Engineer: What is the target, and where does the binder sit?

Analyst: It is a RelE/ParE family toxin of a type II toxin-antitoxin system from Haliscomenobacter sp., possibly a single domain of it. The site combines an exposed strand with a helical surface, where hydrophobic side chains lie among basic ones.

Engineer: Here is the target sequence: MVNAKYRVIVSNPAQKRLRAIFTYLNENSSTETAQKVRKSLLETVKSLEKMPQRRSVLPGTEDMNPPYRYTKKWSYKIVFKIVELKKEVRVLDFFHEKQNPDKLKKLIK

And the starting design, a 94-residue minibinder: DEDDEGALTIREQDRFLEFYEFAIADPEGRRLWDRLERTRSPGEAARLILRLAGRFERRVARRAEGGSSASSPERARAARDLLEAMRDIARALR

Predicted complex (target, then binder):
């Protein structure tokens, strides 16, 4: 199907990361901001149900099978992979670009 | 072709985050959550989930009595659904 809908699932590591993001914002900004960011990140994740292949390949993973891909909301990256045989998108991580460069390398390895 | 252990759909993740957000709102809820994350005992996990669910249920009831703008039929239904999901998880762990 040209416009197949993908099943999006959030891996356990990504779940923990999203909780850490919420807690950080709740403690360092406001509960309202933390809830807004959580909602927006999950809405962005939901958008991956359609045409996830249009999202950029994560640099450094081009030779992997499948490669990792990402999309952005504000300064957050949402990293995922597409399991085409299952028509499934697996969200692997959420991270803030300026705070976690080593986390990206660990995810790739 | 194993799914990640404990992977969640978007809807499940959204509900779980609502529960998490409530749990960490006060020091006791946070302590219970931290213990839940560390425990390797299904029985202990079930008891902690039920304690957290009870705390959440009482908070929802208090908001409804206060007549706040957050008190709507849709929110009340969502809260009951979340509580039922939490109790189902605790039952499955026993």
């Amino acid at each position: 199907m040209v416009n197949a809908k993908y099943r999006v699932i959030v891996s356990n590591p990504a779940q923990k990361r999203l909780r850490a993001i919420f807690t950080y914002l709740n403690e360092n900004s406001s509960t309202e901001t933390a809830q807004k960011v959580r909602k927006s990140l999950l809405e962005t994740v939901k958008s991956l149900e359609k045409m996830p292949q249009r999202r950029s390949v994560l640099p450094g993973t081009e030779d992997m099978n499948p490669p990792y891909r990402y999309t952005k909301k504000w300064s957050y990256k949402i990293v995922f992979k597409i399991v085409e045989l299952k028509k499934e998108v697996r969200v692997l991580d959420f991270f803030h670009e300026k705070q976690n460069p080593d986390k990206l390398k660990k995810l790739i390895k | 072709d194993e799914d990640d252990e404990g992977a969640l759909t978007i809807r499940e993740q959204d509900r779980f985050l609502e529960f998490y957000e409530f749990a960490i709102a006060d020091p006791e809820g946070r302590r219970l959550w931290d213990r839940l994350e560390r425990t390797r005992s299904p029985g202990e996990a079930a008891r902690l989930i039920l304690r957290l669910a009870g705390r959440f249920e009482r908070r929802v009831a208090r908001r409804a009595e206060g007549g706040s703008s957050a008190s709507s039929p849709e929110r009340a239904r969502a809260a009951r659904d979340l509580l039922e999901a939490m109790r189902d998880i605790a039952r499955a762990l026993r």

How do they meet?

Analyst: All structures and binding outcomes here are computed predictions, not measurements. The binder's opening loop runs along target Ile9 and Val10. Its first helix covers target Val8, Leu18, Phe22 and Leu42, and its second reaches target Arg19. This design is our initial baseline, and each candidate is built on the baseline of the moment.

Engineer: What does Y20E do?

Analyst: Predicted binding is reduced. Binder Tyr20, in the first helix, rests against target Arg19 and Phe22 and hydrogen-bonds to Thr23. With glutamate, the binder cannot be placed reliably. A short, charged side chain may suit the surface by Phe22 poorly, but that is an inference.

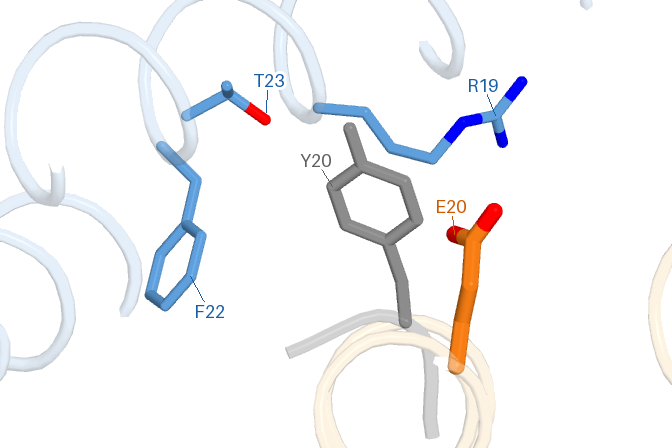
Y20E, with the old side chain gray, the new one orange, and target Arg19, Phe22 and Thr23 blue. Throughout, dashed lines are the polar contacts of just the one model drawn; a bond that most other predictions lack is treated as absent in the text.

Engineer: And A7Q, in the opening loop?

Analyst: It underperforms in silico. Binder Ala7 sets its methyl against target Ile9, while the glutamine version has no dependable placement. Perhaps a longer side chain fits badly so close to the strand.

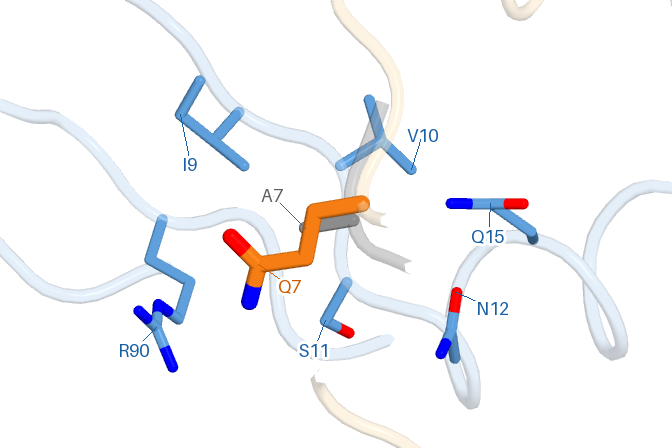
A7Q beside target Ile9, Val10 and Ser11.

Engineer: What about I10T, Y20E and E21Q together?

Analyst: Predicted binding is weaker. In the baseline's first helix, Ile10 contacts target Val8, Val45 and Lys46, and Glu21 meets target Phe22 and forms a salt bridge with Arg38. The candidate's arrangement is uncertain. Since Y20E is unfavorable alone, this says little about the other two.

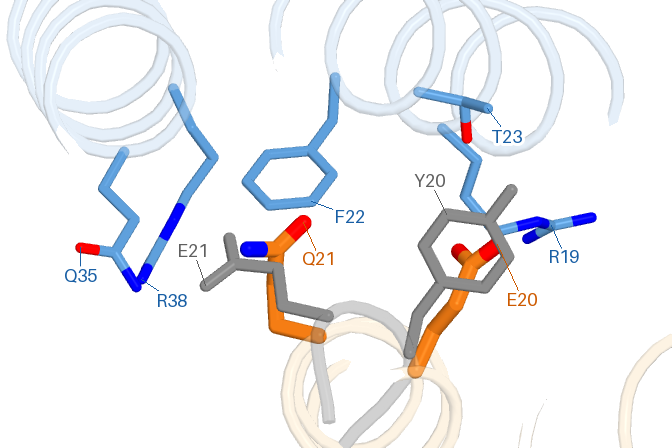
Y20E and E21Q overlaid on the baseline pose, near target Arg19, Phe22 and Arg38.

Engineer: How does E2P fare?

Analyst: Predicted binding is essentially unchanged, so Glu2 stays. Neither residue holds a lasting target contact, which may be why the binder's tip tolerates proline's restricted backbone.

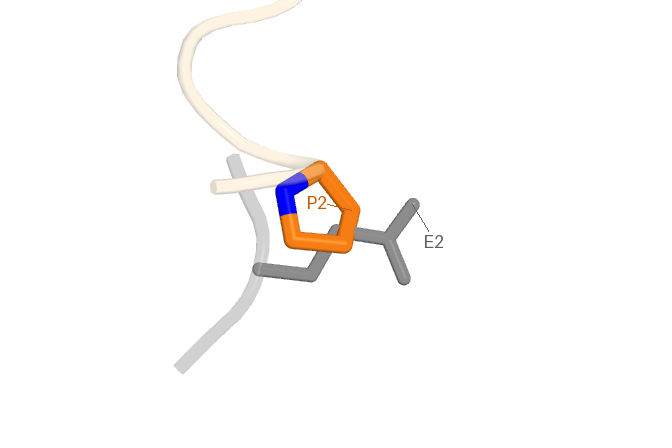
E2P, with the old binder laid onto the new pose and no target residue close enough to draw.

Engineer: And D1E, E2Y and L8H, all in the opening loop?

Analyst: That candidate underperforms in silico, and its position on the target is unresolved. Binder Asp1 and Glu2 have no stable contacts to lose, but Leu8 leans on target Gln15 and shares a backbone hydrogen bond with target Val10. That makes the more polar histidine the likeliest cause, though it is not isolated.

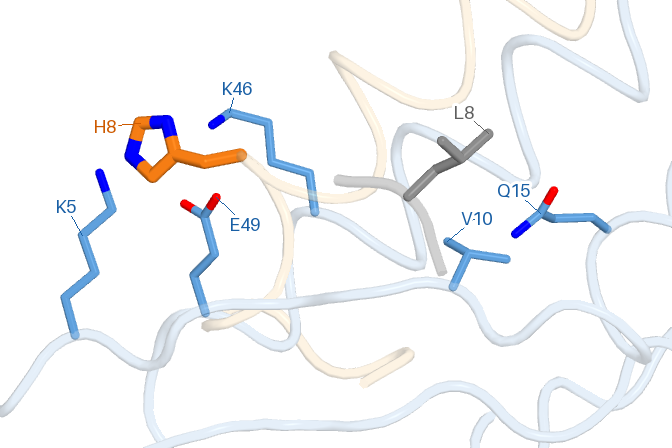
L8H overlaid on the baseline pose, near target Val10 and Gln15.

Engineer: What happens with D4E and L8D?

Analyst: Predicted binding is reduced. Binder Asp4 touches target Ser11 and pairs with Arg90. Glutamate keeps that charge but lengthens its reach, while aspartate at position 8 puts a charge where leucine lies against target Gln15. Either could matter, and no trustworthy complex emerges to separate them.

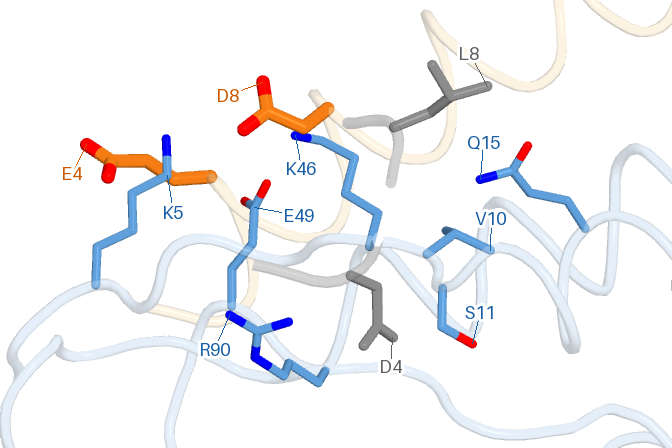
D4E and L8D overlaid on the baseline pose, near target Ser11, Gln15 and Arg90.

Engineer: How about F16L with L83I?

Analyst: Predicted binding is improved, and both substitutions enter the baseline. In the binder's first helix, Phe16 grazes target Arg19, and Leu16 grazes both Gln15 and Arg19. Position 83, in the fourth helix, has no persistent target contact either way. These contacts don't explain the gain, and neither substitution can take sole credit.

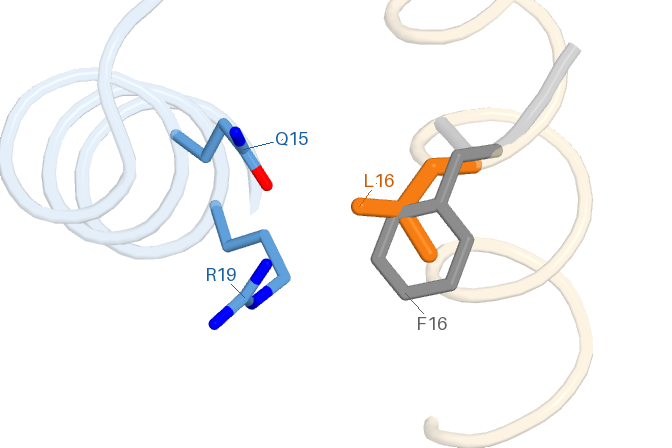
F16L beside target Gln15 and Arg19.

Engineer: What do A7L and L8F do?

Analyst: They make predicted binding much weaker. Binder Ala7 and Leu8 fit against target Ile9 and Gln15, and with both enlarged the binder has no clear placement. The extra bulk may disturb the loop's backbone pairing with the strand.

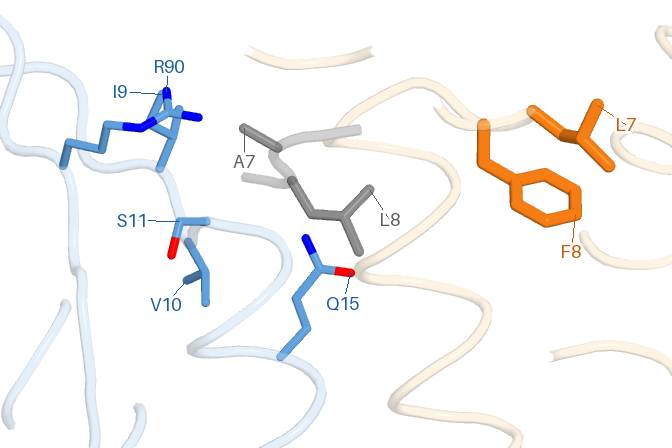
A7L and L8F overlaid on the baseline pose, near target Ile9, Val10 and Gln15.

Engineer: And A7M with T9I?

Analyst: The pair underperforms badly in silico, leaving the new contacts unknown. Binder Thr9 only brushes target Arg7 and Val8, whereas Ala7 sits directly against Ile9. Polar and hydrophobic replacements for Ala7 now both appear in losing candidates, suggesting a size limit, although T9I may contribute.

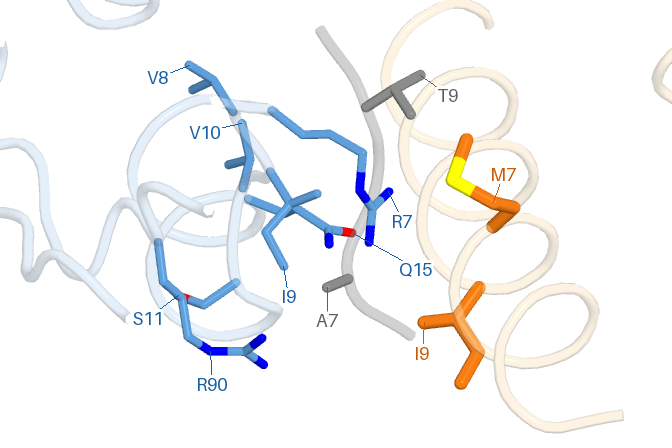
A7M and T9I overlaid on the baseline pose, near target Arg7, Val8 and Ile9.

Engineer: What about D14E, in the first helix?

Analyst: Predicted binding stays about level, and Asp14 is retained. The aspartate forms a salt bridge with target Arg38 and touches Leu42. The longer glutamate keeps only the Leu42 contact, so this bridge seems dispensable here.

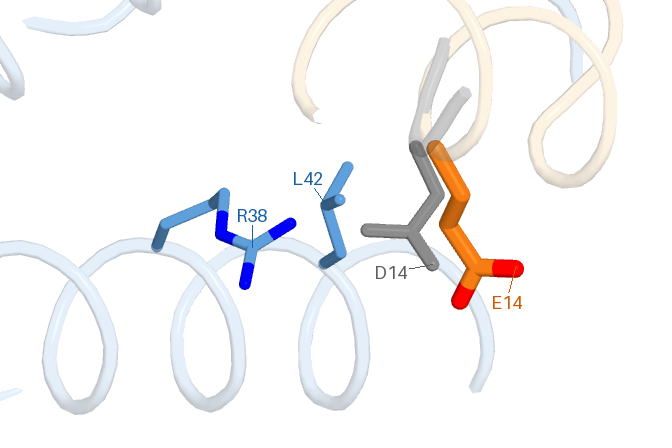
D14E beside target Arg38 and Leu42.

Engineer: And its neighbor, Q13A?

Analyst: It outperforms the baseline in silico and is carried forward. Binder Gln13 contacts target Val10, Gln15 and Leu18, while alanine touches only Val10. Fewer contacts can be better: a methyl plausibly suits this largely hydrophobic spot, avoiding the cost of fitting in a polar amide and stripping away its water.

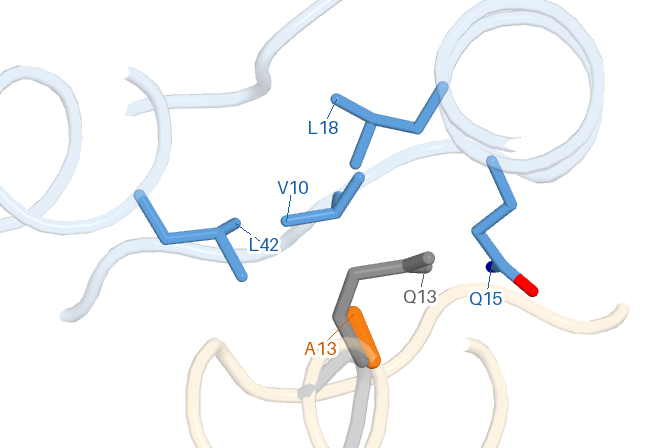
Q13A among target Val10, Gln15, Leu18 and Leu42.

Engineer: What does E37Q do in the second helix?

Analyst: Predicted binding is weaker. Binder Glu37 forms a salt bridge with target Arg19, and glutamine keeps no regular contact. The two are similar in size, so the negative charge is probably what counts.

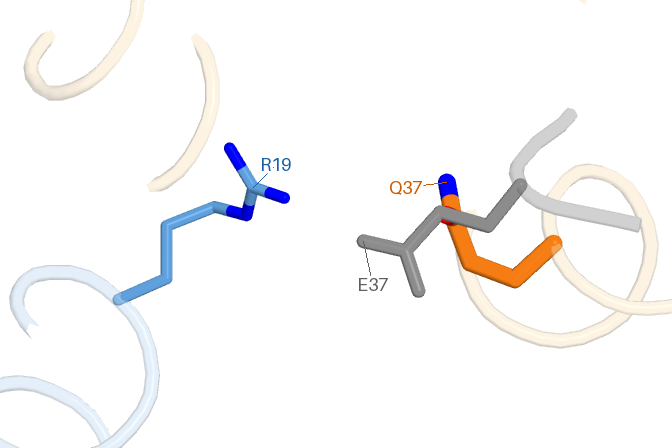
E37Q beside target Arg19.

Engineer: How do L8M, T9M and L17M fare?

Analyst: Predicted binding is greatly reduced. Besides altering the loop along the strand, this replaces binder Leu17, which nestles among target Leu18, Arg19 and Arg38. Flexible methionines may hold these surfaces less well, but the complex is too uncertain to assign blame.

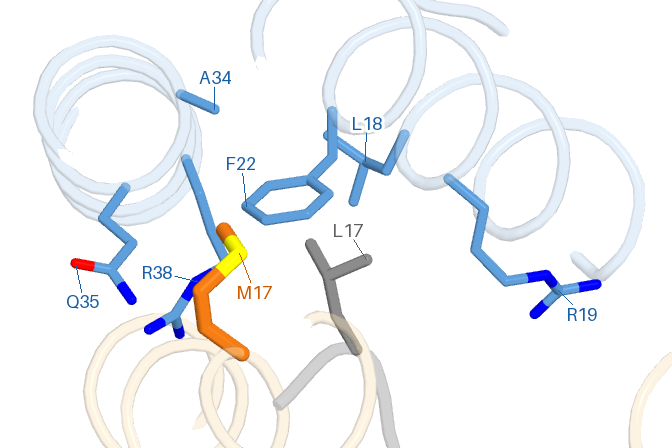
L17M overlaid on the baseline pose, near target Leu18, Arg19 and Arg38.

Engineer: And I10R with E21K?

Analyst: Predicted binding is far weaker, with no reliable arrangement. Arginine brings charge to where binder Ile10 meets target Val8 and Val45, and lysine turns Glu21's attraction to target Arg38 into potential repulsion. Either is a plausible cause.

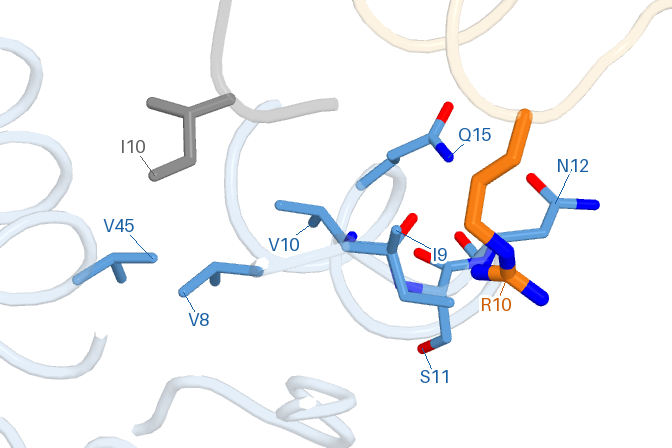
I10R overlaid on the baseline pose, near target Val8, Val10 and Val45.

Engineer: What about E5T, T9M and E21A?

Analyst: This candidate underperforms by a wide margin in silico, and its contacts cannot be established. Binder Glu5 and Thr9 only skim target Asn12 and Val8, respectively, while Glu21 pairs with Arg38. Removing two acids near a basic site might hurt, as might methionine in the loop, but the effects are entangled.

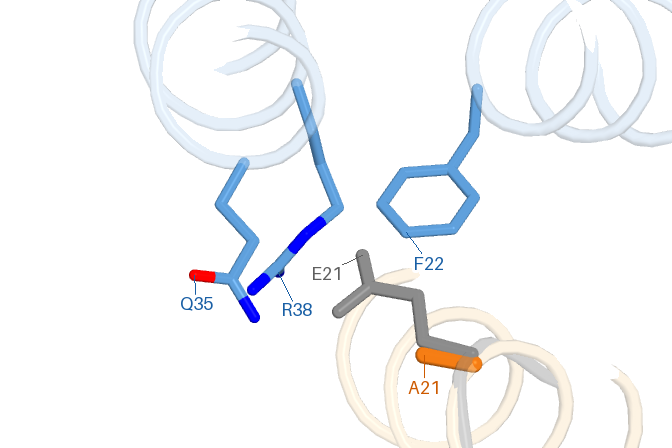
E21A overlaid on the baseline pose, near target Phe22, Gln35 and Arg38.

Engineer: How about I10L, L17V and R75I?

Analyst: Predicted binding is about the same, so none is kept. Binder Leu10 trades target Val8 for Leu42, Val17 keeps leucine's partners and adds Phe22, and position 75 stays out of steady contact. Elsewhere, binder Glu37 gains a backbone hydrogen bond to target Lys16, while Glu21 loses Arg38 and Ile24 loses Phe22. Positions 10 and 17 appear to accept other branched hydrophobic residues.

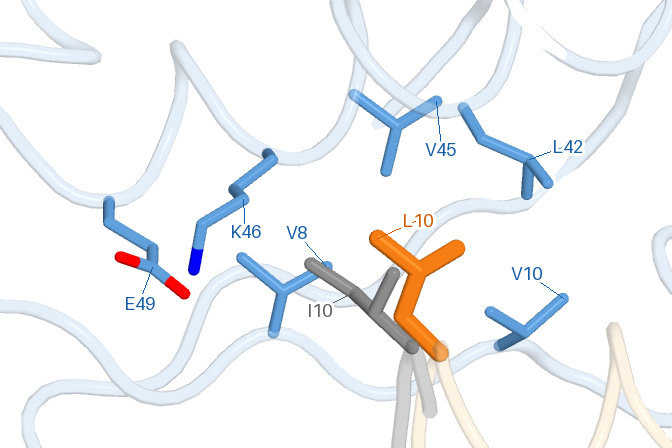
I10L among target Val8, Leu42, Val45 and Lys46.

Engineer: And L8Y with E21L?

Analyst: Predicted binding is reduced. Binder Tyr8 preserves the backbone bond to target Val10 and the Gln15 contact, adding Asn12. Leu21 keeps target Phe22 but loses Arg38. Binder Gly6 shifts its hydrogen bond from target Gln15 to Asn12, Ala13 gains one to Gln15, and Ile24 leaves Phe22. The rearranged loop may be responsible, though E21L cannot be excluded.

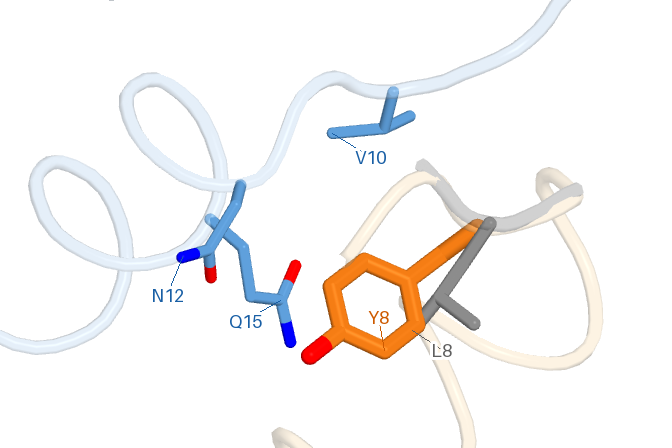
L8Y beside target Val10, Asn12 and Gln15.

Engineer: What do R11E and E12Q do?

Analyst: They leave predicted binding roughly unchanged, and the baseline stands. Neither first-helix position engages the target steadily, before or after. Binder Leu17 gains target Phe22, Tyr20 shifts its packing from Arg19 to Thr23, and Glu21 loses Arg38, again suggesting that this salt bridge is optional.

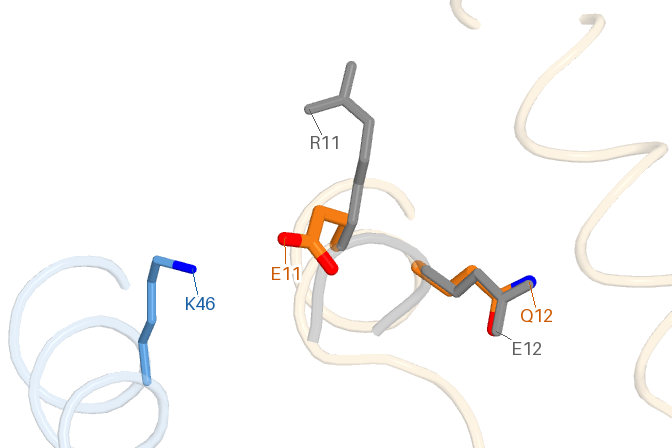
R11E and E12Q with target Lys46.

Engineer: And I10V, Y20R and E21Q?

Analyst: Predicted binding is much stronger, making this the baseline. Binder Val10 keeps target Val8 and exchanges Val45 and Lys46 for Leu42. Arg20 only grazes target Thr23, giving up tyrosine's hydrogen bond and Arg19 contact, and Gln21 lets go of Phe22 and Arg38.

Elsewhere, binder Asp4 adds packing against target Arg90, Leu17 reaches Phe22, and Glu37 gains a backbone hydrogen bond to Lys16. Binder Ile24 loses target Phe22, and Arg30 loses its salt bridge to Glu27. The binder may be seated better overall, but the contacts don't fully explain so large a gain, and no single substitution is isolated.

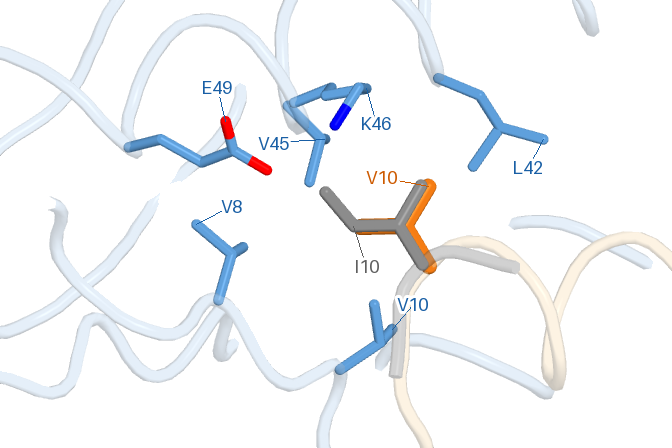
I10V among target Val8, Leu42, Val45 and Lys46.

Engineer: Which design is best overall?

Analyst: That one, carrying I10V, Q13A, F16L, Y20R, E21Q and L83I. It far outperforms the start in silico, and its interface is modeled with confidence. Its sequence is: DEDDEGALTVREADRLLEFRQFAIADPEGRRLWDRLERTRSPGEAARLILRLAGRFERRVARRAEGGSSASSPERARAARDLIEAMRDIARALR

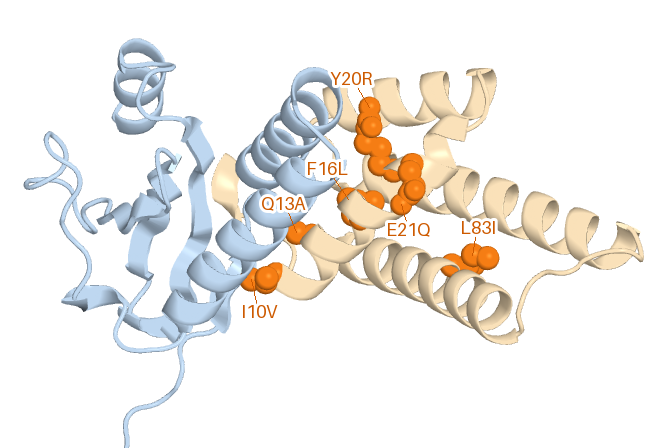
The final complex, with the target pale blue, the binder pale orange, and side chains that differ from the start as orange spheres.

Engineer: So what does this target want from a binder?

Analyst: The predictions favor a loop lying close along the target strand, with a small Ala7 against target Ile9 and Leu8 pairing its backbone with target Val10. In the first helix, they favor compact nonpolar side chains: valine at 10 against target Val8 and Leu42, alanine at 13 against target Val10, and a branched residue such as leucine at 17 by target Leu18 and Phe22.

Acids surround that core. Binder Asp3, Asp4, Asp14 and Glu37 pair with target Lys81, Arg90, Arg38 and Arg19, respectively, and the evidence for needing the charge is clearest at Glu37. Neither an aromatic ring at 20 nor an acid at 21 appears essential.

The predictions argue against enlarging Ala7, neutralizing Glu37 or placing glutamate at 20. They also disfavor replacing Leu8 or Thr9 and making position 10 polar or charged, though that evidence comes only from combined substitutions.